# Fitting a helical minibinder to an ABM domain-containing protein

A proline set within a helix lay at the heart of the site on the target, an ABM domain-containing protein. Around it were nonpolar and aromatic side chains, bordered by a histidine and by acidic and hydroxyl-bearing residues. All structures and binding effects described here were computed, not measured.

Target sequence: MFSLIVIFKVKKGKKSAFLHAISPIVELTKSEPGNLQYQLNIDESNEENFFLFECYKDRAAYEAHTKKTYVSSFRADLDLLLLEPPIVMRGSVIDK

Starting binder, 84 residues: QLSADQAMYKAMKLAYQLRDESTPEEQKSTAADLVEVLEEMANDPEAAKFFRKMIRHFERKFKDAIEDFPEIRELVERLARRRR

Backbone model:
Amino acid sequence: MFSLIVIFKVKKGKKSAFLHAISPIVELTKSEPGNLQYQLNIDESNEENFFLFECYKDRAAYEAHTKKTYVSSFRADLDLLLLEPPIVMRGSVIDK
Amino acid sequence: QLSADQAMYKAMKLAYQLRDESTPEEQKSTAADLVEVLEEMANDPEAAKFFRKMIRHFERKFKDAIEDFPEIRELVERLARRRR
């Protein structure tokens, strides 16, 4: 399994536009055969921040996801909505 | 020209926007944009095929939001149908 945590710091006043851009990605990504989980969460301490938990069968499935043109369209939308680039931790499962 | 999956992304983004907008002016503008994308998808066999894969997700999320827009409902029904 290959997992990610992604943090989005959304510009003030852009929360609705962010949710409109990411909500289709949640549905489209869940339709990918290699995606195991795609969970969007709000930071309850700062409701302009959001985080994703993503899980894929393996790194190849994650890489296939990154090559979807709807992902590149979404990333272009994000450039106008975030205070800074997304913060990403990604890696393989180390538990045997 | 949008690929099939870019068109699907744009259609879903507009549908989420339409669902959440509260003024008639915003809804009318968003609905017109959604009609344009859905018409383009209806004329592209690959985009129509992709829409049919996503039809249950689309209906689950947006059926109520598009209820008052008969041109959108007609396009969604046309995209959902296979012929011959």
């Amino acid at each position: 399994m290959f997992s990610l945590i992604v943090i989005f710091k959304v510009k003030k006043g852009k929360k609705s536009a962010f949710l409109h851009a990411i909500s289709p990605i949640v549905e489209l990504t869940k339709s990918e055969p290699g995606n195991l989980q795609y969970q969007l969460n709000i930071d309850e301490s700062n409701e302009e921040n959001f985080f994703l938990f993503e899980c894929y069968k393996d790194r190849a499935a994650y890489e296939a996801h990154t090559k979807k043109t709807y992902v590149s369209s979404f990333r272009a939308d994000l450039d106008l909505l975030l205070l800074e680039p997304p913060i990403v931790m990604r890696g393989s499962v180390i538990d045997k | 020209q949008l690929s099939a999956d870019q068109a699907m992304y744009k259609a879903m983004k507009l549908a989420y926007q339409l669902r959440d907008e509260s003024t008639p002016e915003e809804q009318k503008s968003t609905a017109a944009d959604l009609v344009e994308v859905l018409e383009e998808m209806a004329n592209d066999p690959e985009a129509a095929k992709f829409f049919r894969k996503m039809i249950r997700h689309f209906e689950r999320k947006f059926k109520d939001a598009i209820e008052d827009f008969p041109e959108i409902r007609e396009l969604v029904e046309r995209l959902a149908r296979r012929r011959r």

The binder's first helix made most of the interface, with Tyr9, Met12 and Tyr16 gathered around the target's Pro24. Its third helix brought Met54, His57 and Lys61 up to the target's Glu27. Each mutant was compared with the template, meaning the best design up to that point, which was initially the starting binder.

## The His20 edge and the central groove

The first mutant carried D20N and R60Q. The binder's Asp20 had hydrogen-bonded to the target's His20, while Arg60 had only grazed target Glu27. The predicted consequence was greatly weakened binding, and the mutant could not be placed reliably on the target. Each edit removed a charge near a plausible partner, so either might have been responsible.

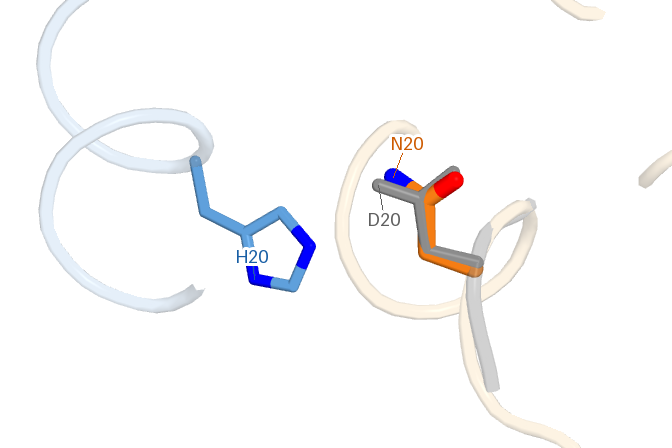
D20N is shown beside target His20, with the old side chain in gray, the new one in orange and the target in blue. Here and below, any dashes link polar atoms that lie close in one sampled model; a bond that most other predictions lack is treated as absent in the text.

Next came Y9F with M54E. Tyr9 had lain in a groove formed by the target's Pro24, Ile25, Leu28, Tyr70, Ser73 and Phe74, hydrogen-bonding to Asp77 and the backbone of Ala21. Met54 had rested on target Glu27 and Leu28. In terms of predicted binding, this was a long step backward, with no dependable model of the complex. Phenylalanine lacks the hydroxyl for those bonds, and the new glutamate may have been repelled by Glu27.

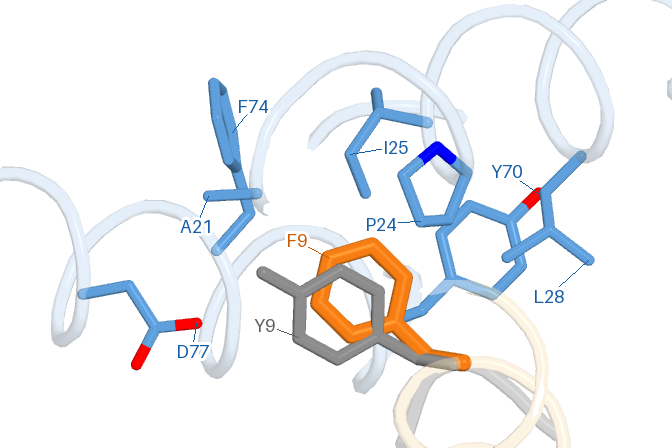
Y9F is overlaid on the template's pose among target Ala21, Pro24, Tyr70 and Asp77.

K13L was paired with D20N. Lys13 had touched the target's His20 and Ala21 and formed a salt bridge with its Asp77; Asp20 had bonded to His20. This binder was expected to bind far less avidly than the template, and its position was uncertain. Leucine cannot form a salt bridge, though D20N could also have accounted for the loss.

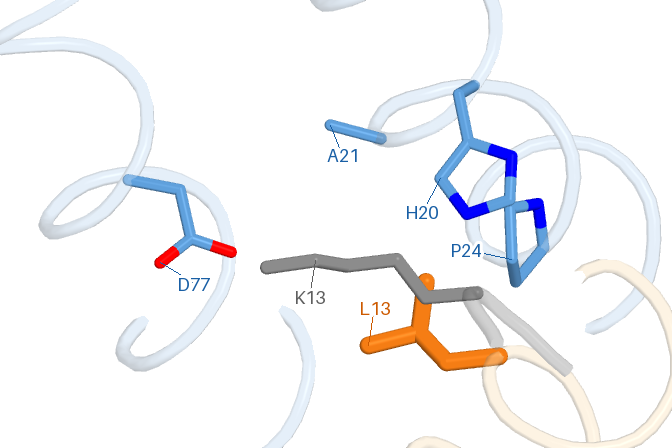
K13L is shown with target His20, Ala21, Pro24 and Asp77.

Y9I and Y16P replaced the tyrosine in the groove and the one lying over the target's His20, Ser23 and Pro24. Computed binding fell sharply, and no clear arrangement emerged. Isoleucine probably could not span the groove, and proline may have distorted the binder's helix.

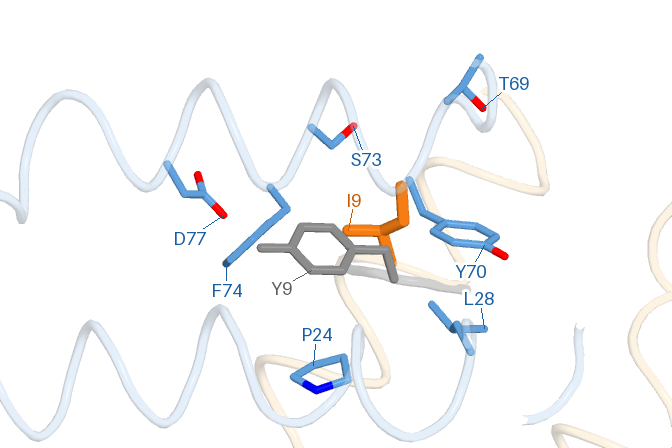
Y9I is overlaid on the template's pose near target Pro24, Leu28, Tyr70 and Phe74.

Y9F with D20N altered the side chains that had hydrogen-bonded to target Ala21 and Asp77, and to target His20, respectively. For predicted binding, the pair was a major setback, leaving no trustworthy contacts to inspect. Both edits nearly preserved shape, which suggested that the hydroxyl, the charge or both mattered.

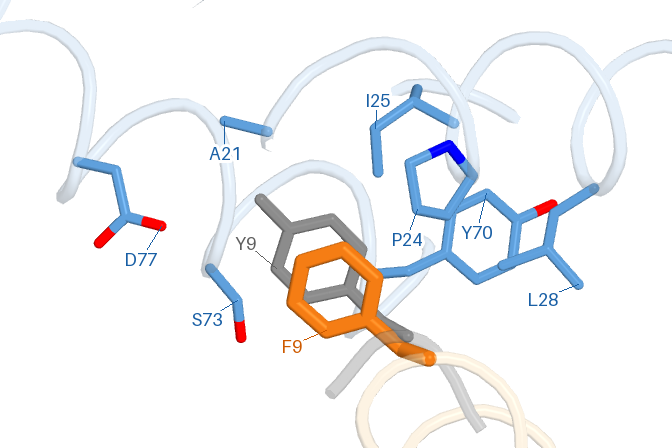
Y9F is shown with target Ala21, Pro24, Ser73 and Asp77.

## The polar rim beside the groove

Q6L and K13M made rim positions nonpolar. Gln6 had touched the target's Thr69 and hydrogen-bonded to its Ser73, while Lys13 had paired with its Asp77. The mutant was expected to bind less avidly than the template. Leu6 only brushed Thr69 and Ser73, and Met13 lay against Ala21. Binder Tyr16 gained a hydrogen bond to target Glu27, but Tyr9 lost its bond to Asp77 and binder Asp5 loosened its hold on Thr69. Nonpolar contact apparently did not repay the damage to this polar network.

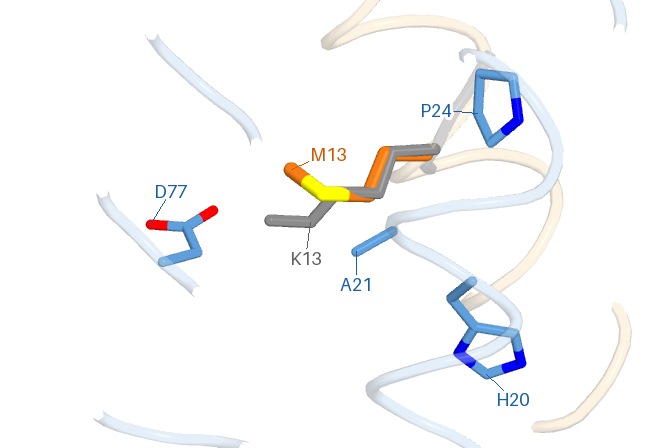
K13M is shown beside target His20, Ala21, Pro24 and Asp77.

Q6Y and Y16N changed the glutamine beside target Ser73 and the ring over target Pro24. The predicted result was much weaker binding, without a well-defined complex. Asparagine would offer the proline little nonpolar surface, and tyrosine may have been too bulky at position 6.

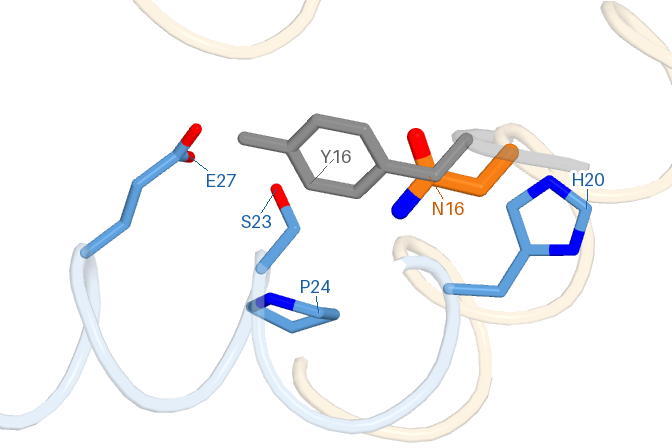
Y16N is shown with target His20, Ser23, Pro24 and Glu27.

Y9L and D20E put leucine in the groove and lengthened the acid that had bonded to target His20. In modelled binding, this mutant fell far behind the template and found no convincing placement. Leucine lacks tyrosine's reach and hydroxyl, while glutamate may have held its charge in the wrong place.

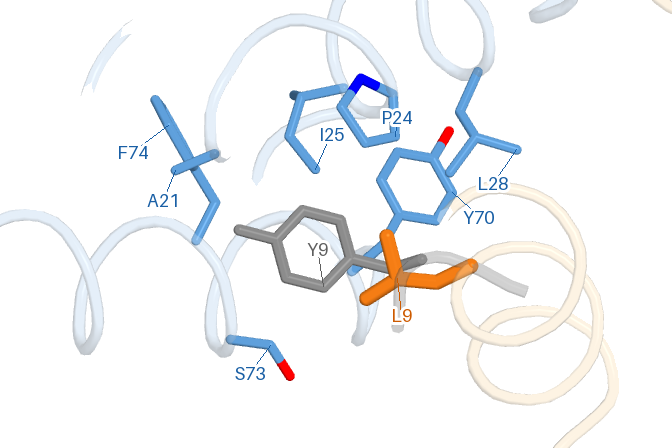
Y9L is shown among target Ala21, Ile25, Tyr70 and Phe74.

## The patch around Pro24 and Leu28

M12W came with F50L. Met12 had covered the target's Pro24, Glu27 and Leu28, and Phe50 had just reached its Leu28 and Tyr70. This binder was predicted to bind much less avidly. Trp12 kept Pro24 and Glu27 but missed Leu28, and Leu50 made no lasting contact. Binder Asp5 and Gln6 also stopped packing against target Thr69, so the large indole may have shifted the helix.

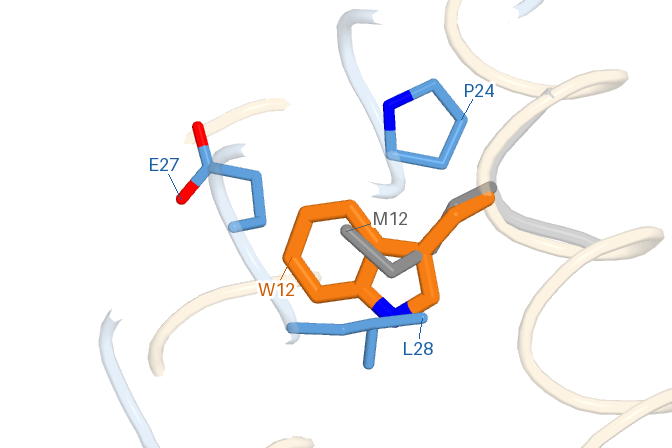
M12W is shown against target Pro24, Glu27 and Leu28.

Y16L and H57K replaced the ring over target His20, Ser23 and Pro24, and the histidine hydrogen-bonded to target Glu27. The computed consequence was roughly preserved binding, and the template was retained. Leu16 still touched His20 and Pro24, while Lys57 lay against target Ser31. Neither an aromatic ring at 16 nor the hydrogen bond from 57 seemed indispensable.

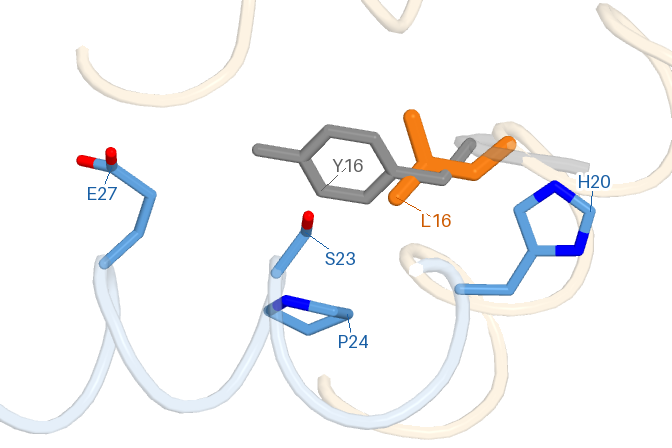
Y16L is shown with target His20, Ser23, Pro24 and Glu27.

M12L and M54F exchanged methionines that had both touched the target's Glu27 and Leu28. In terms of predicted binding, this was a step backward. Leu12 met target Pro24 and Leu28, but Phe54 had no consistent partner. Binder Tyr16 and Lys61 drew closer to Glu27, while Tyr9 lost Leu28 and Asp5 lost part of its grip on target Thr69. A rigid ring may have fitted position 54 less well than a flexible chain.

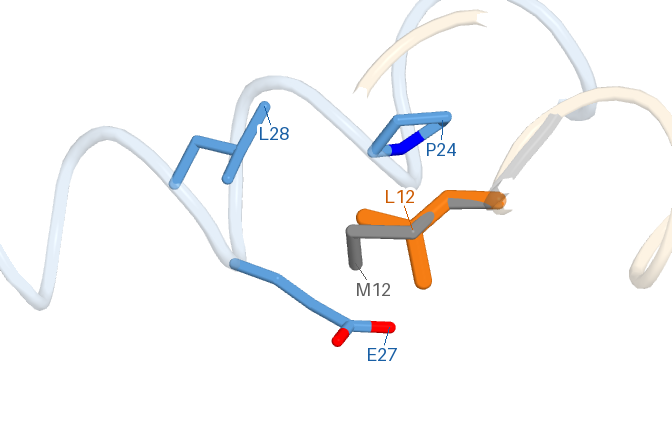
M12L is shown against target Pro24, Glu27 and Leu28.

## The groove and its flanks

Y9L returned with Q17L, which replaced a glutamine resting on the target's His20. The mutant was expected to bind far less avidly, and its docking was unresolved. Removing Tyr9 from the groove was the likelier cause, although neither edit was tested alone.

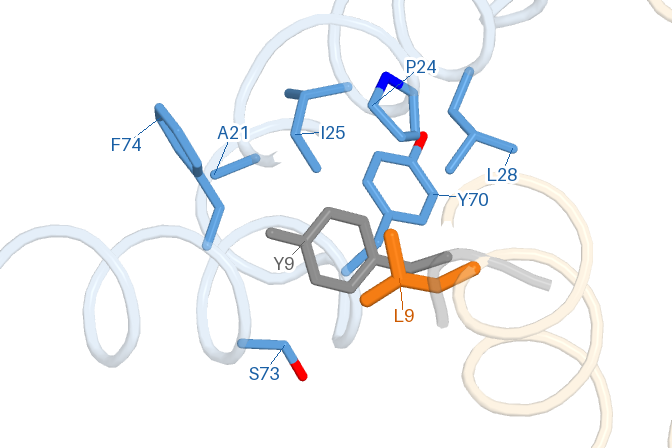
Y9L is shown among target Pro24, Ile25, Leu28 and Phe74.

Y9F and F50N removed the hydroxyl in the groove and the ring near target Leu28 and Tyr70. Predicted binding weakened severely, with no reliable geometry. Lost hydrogen bonds were again a plausible reason, as was placing a polar amide beside a nonpolar patch.

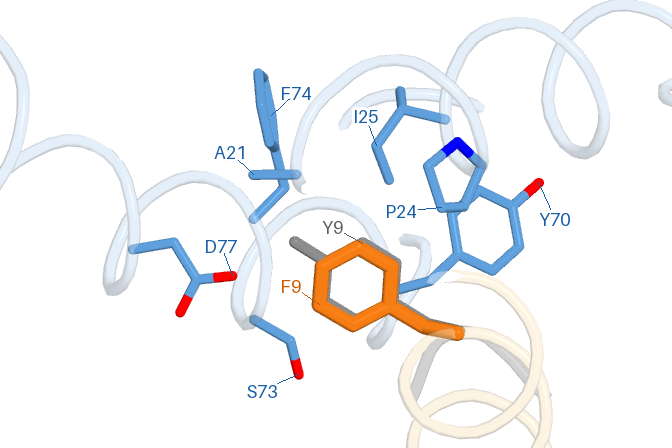
Y9F is shown with target Ala21, Tyr70, Phe74 and Asp77.

Y16W and Q17R enlarged neighbours that had both touched the target's His20. In computed binding, the pair lost ground to the template. Trp16 kept target Ser23 and Pro24 but left His20, which Arg17 still touched. Binder His57 lost its hydrogen bond to target Glu27, though Lys61 now leaned on that residue. These modest shifts did not clearly explain the decline.

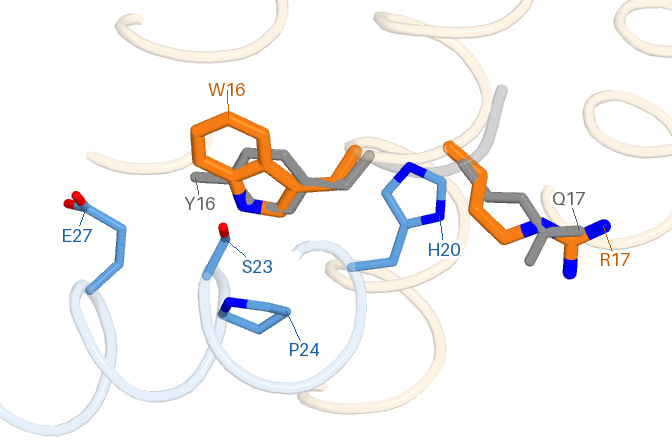
Y16W and Q17R are shown with target His20, Ser23, Pro24 and Glu27.

D5Y accompanied Y9H. Asp5 had hydrogen-bonded to the side chain and backbone of target Thr69 and touched target Tyr70, next to Tyr9's groove. This binder was predicted to bind much less avidly and could not be positioned with confidence. Histidine was probably too short to reproduce tyrosine's bonds, and a ring at position 5 may have crowded Thr69.

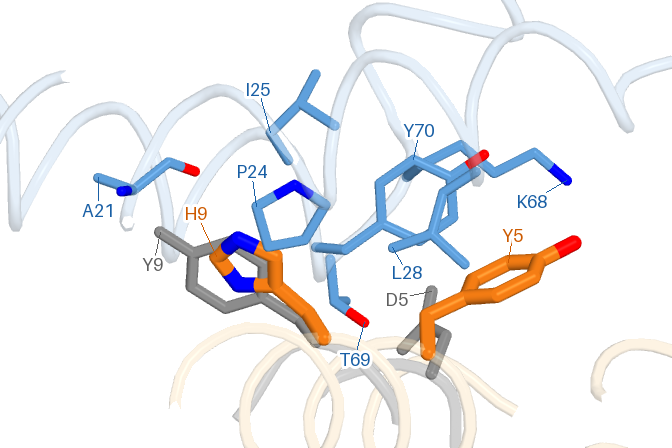
Y9H and D5Y are overlaid on the template's pose near target Ala21, Pro24, Thr69 and Tyr70.

## Glu27 and the borders of the site

Q17M and H57M put methionine in place of the glutamine on target His20 and the histidine bonded to target Glu27. The predicted consequence was strengthened binding, and this mutant became the template. Met17 lay against His20 and Met57 against Glu27. Binder Lys61 added packing on Glu27 and Met54 reached target Ser31, while Tyr9 traded packing on target Leu28 for Ala21, which Lys13 no longer touched. Polar residues also have surfaces to cover, and flexible methionines may have suited the histidine's face and the glutamate's carbon stem. Neither edit could be credited separately.

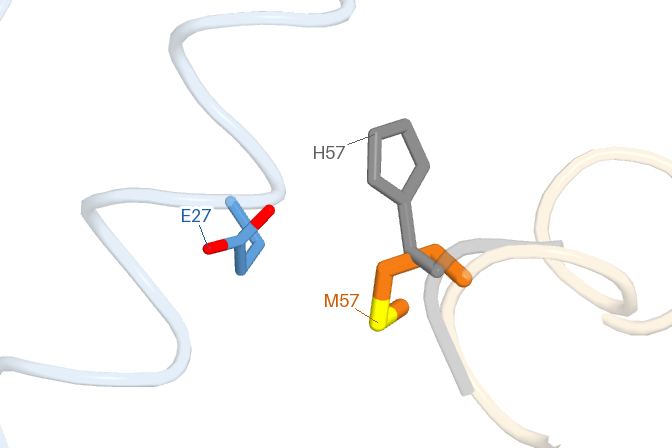
H57M is shown beside target Glu27.

D5P and F50Y were made on this template, where Asp5 had rested on the target's Thr69 and Tyr70, and Phe50 on its Leu28. In terms of modelled binding, they were a step backward. Pro5 kept only Thr69, and Tyr50 made no stable contact. Binder Met8 and Lys53 reached Leu28, but Met54 left it and Met12 left target Glu27. The added hydroxyl may have disturbed the nonpolar patch, while proline covered less of the target.

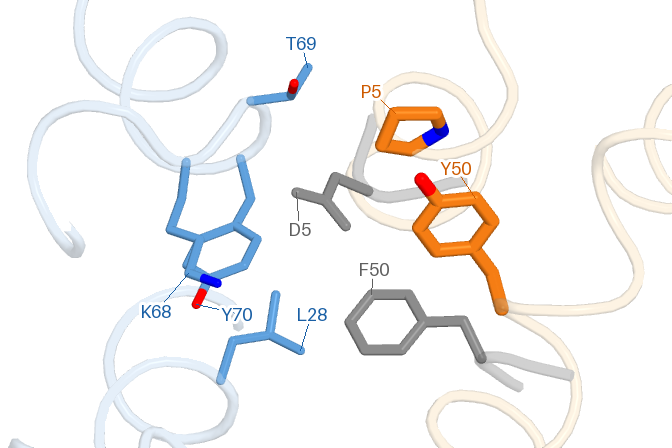
D5P and F50Y are shown with target Leu28, Lys68, Thr69 and Tyr70.

D20K and F50L reversed the charge bonded to target His20 and shrank the side chain on target Leu28. The mutant was expected to bind far less avidly than the template, and no credible complex emerged. Lysine could not accept a hydrogen bond as aspartate could, and leucine may have fallen short of Leu28.

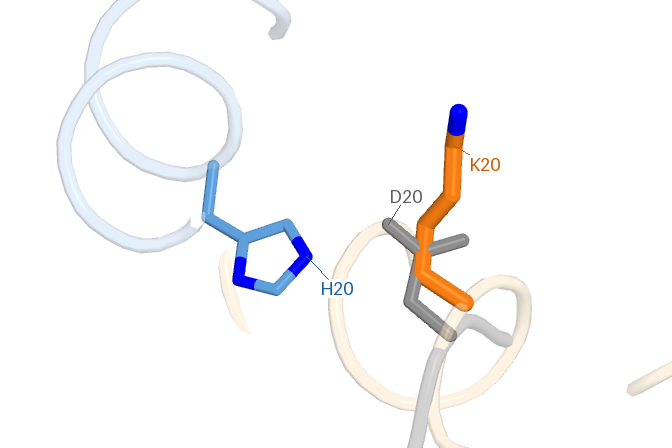
D20K is shown beside target His20.

M12L was combined with Y16F. Met12 had touched the target's Pro24, Glu27 and Leu28, and Tyr16 its Ser23 and Pro24. Predicted binding strengthened, and both edits were kept. Leu12 sat on Pro24 and Leu28, while Phe16 covered Ser23, Pro24 and now Glu27. Binder Tyr9 regained Leu28 and gave up packing on target Ala21. Phe16 apparently took over the surface that position 12 vacated. M12L had earlier fared worse alongside M54F, suggesting that its partner edit or the template made the difference.

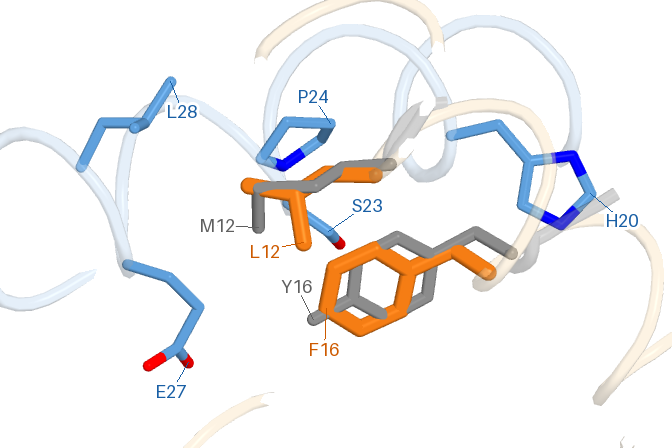
Y16F and M12L are shown with target Ser23, Pro24, Glu27 and Leu28.

## The whole interface

The best design carried M12L, Y16F, Q17M and H57M. It was predicted to bind far better than the starting binder, with a confidently modelled interface.

Final sequence: QLSADQAMYKALKLAFMLRDESTPEEQKSTAADLVEVLEEMANDPEAAKFFRKMIRMFERKFKDAIEDFPEIRELVERLARRRR

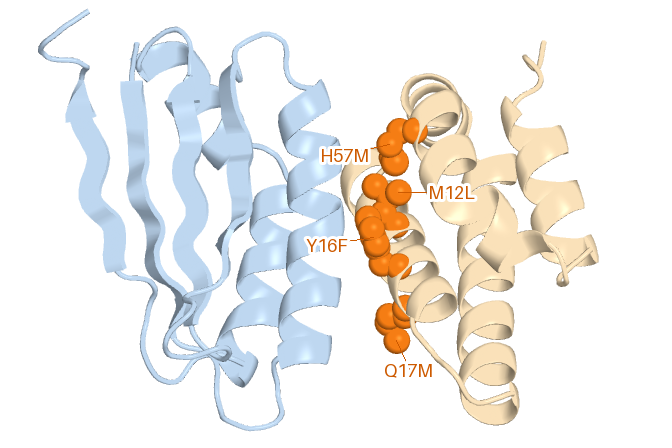
The final complex is shown with the target in pale blue, the binder in pale orange and the side chains that differ from the start as orange spheres.

The predictions favored a tyrosine at binder position 9, filling the groove and bonding to the target's Ala21 backbone and Asp77. They also favored keeping Asp20 against target His20. Every mutant that changed either position lost heavily in predicted binding, even with conservative replacements, though always alongside another edit. The preferred rim retained Asp5 and Gln6 by target Thr69 and Lys13 paired with target Asp77. Lys61, never edited, kept its salt bridge to target Glu27.

Around these anchors, the predictions favored nonpolar side chains of moderate size: Leu12 and Phe16 over the target's Pro24, Phe50 and Met54 on its Leu28, Met17 on its His20 and Met57 along its Glu27. With the same caution about paired edits, they argued against tryptophan at 12 or 16, proline at 5 or 16, asparagine at 16, a ring or an acid at 54, and replacing Phe50 or Lys13.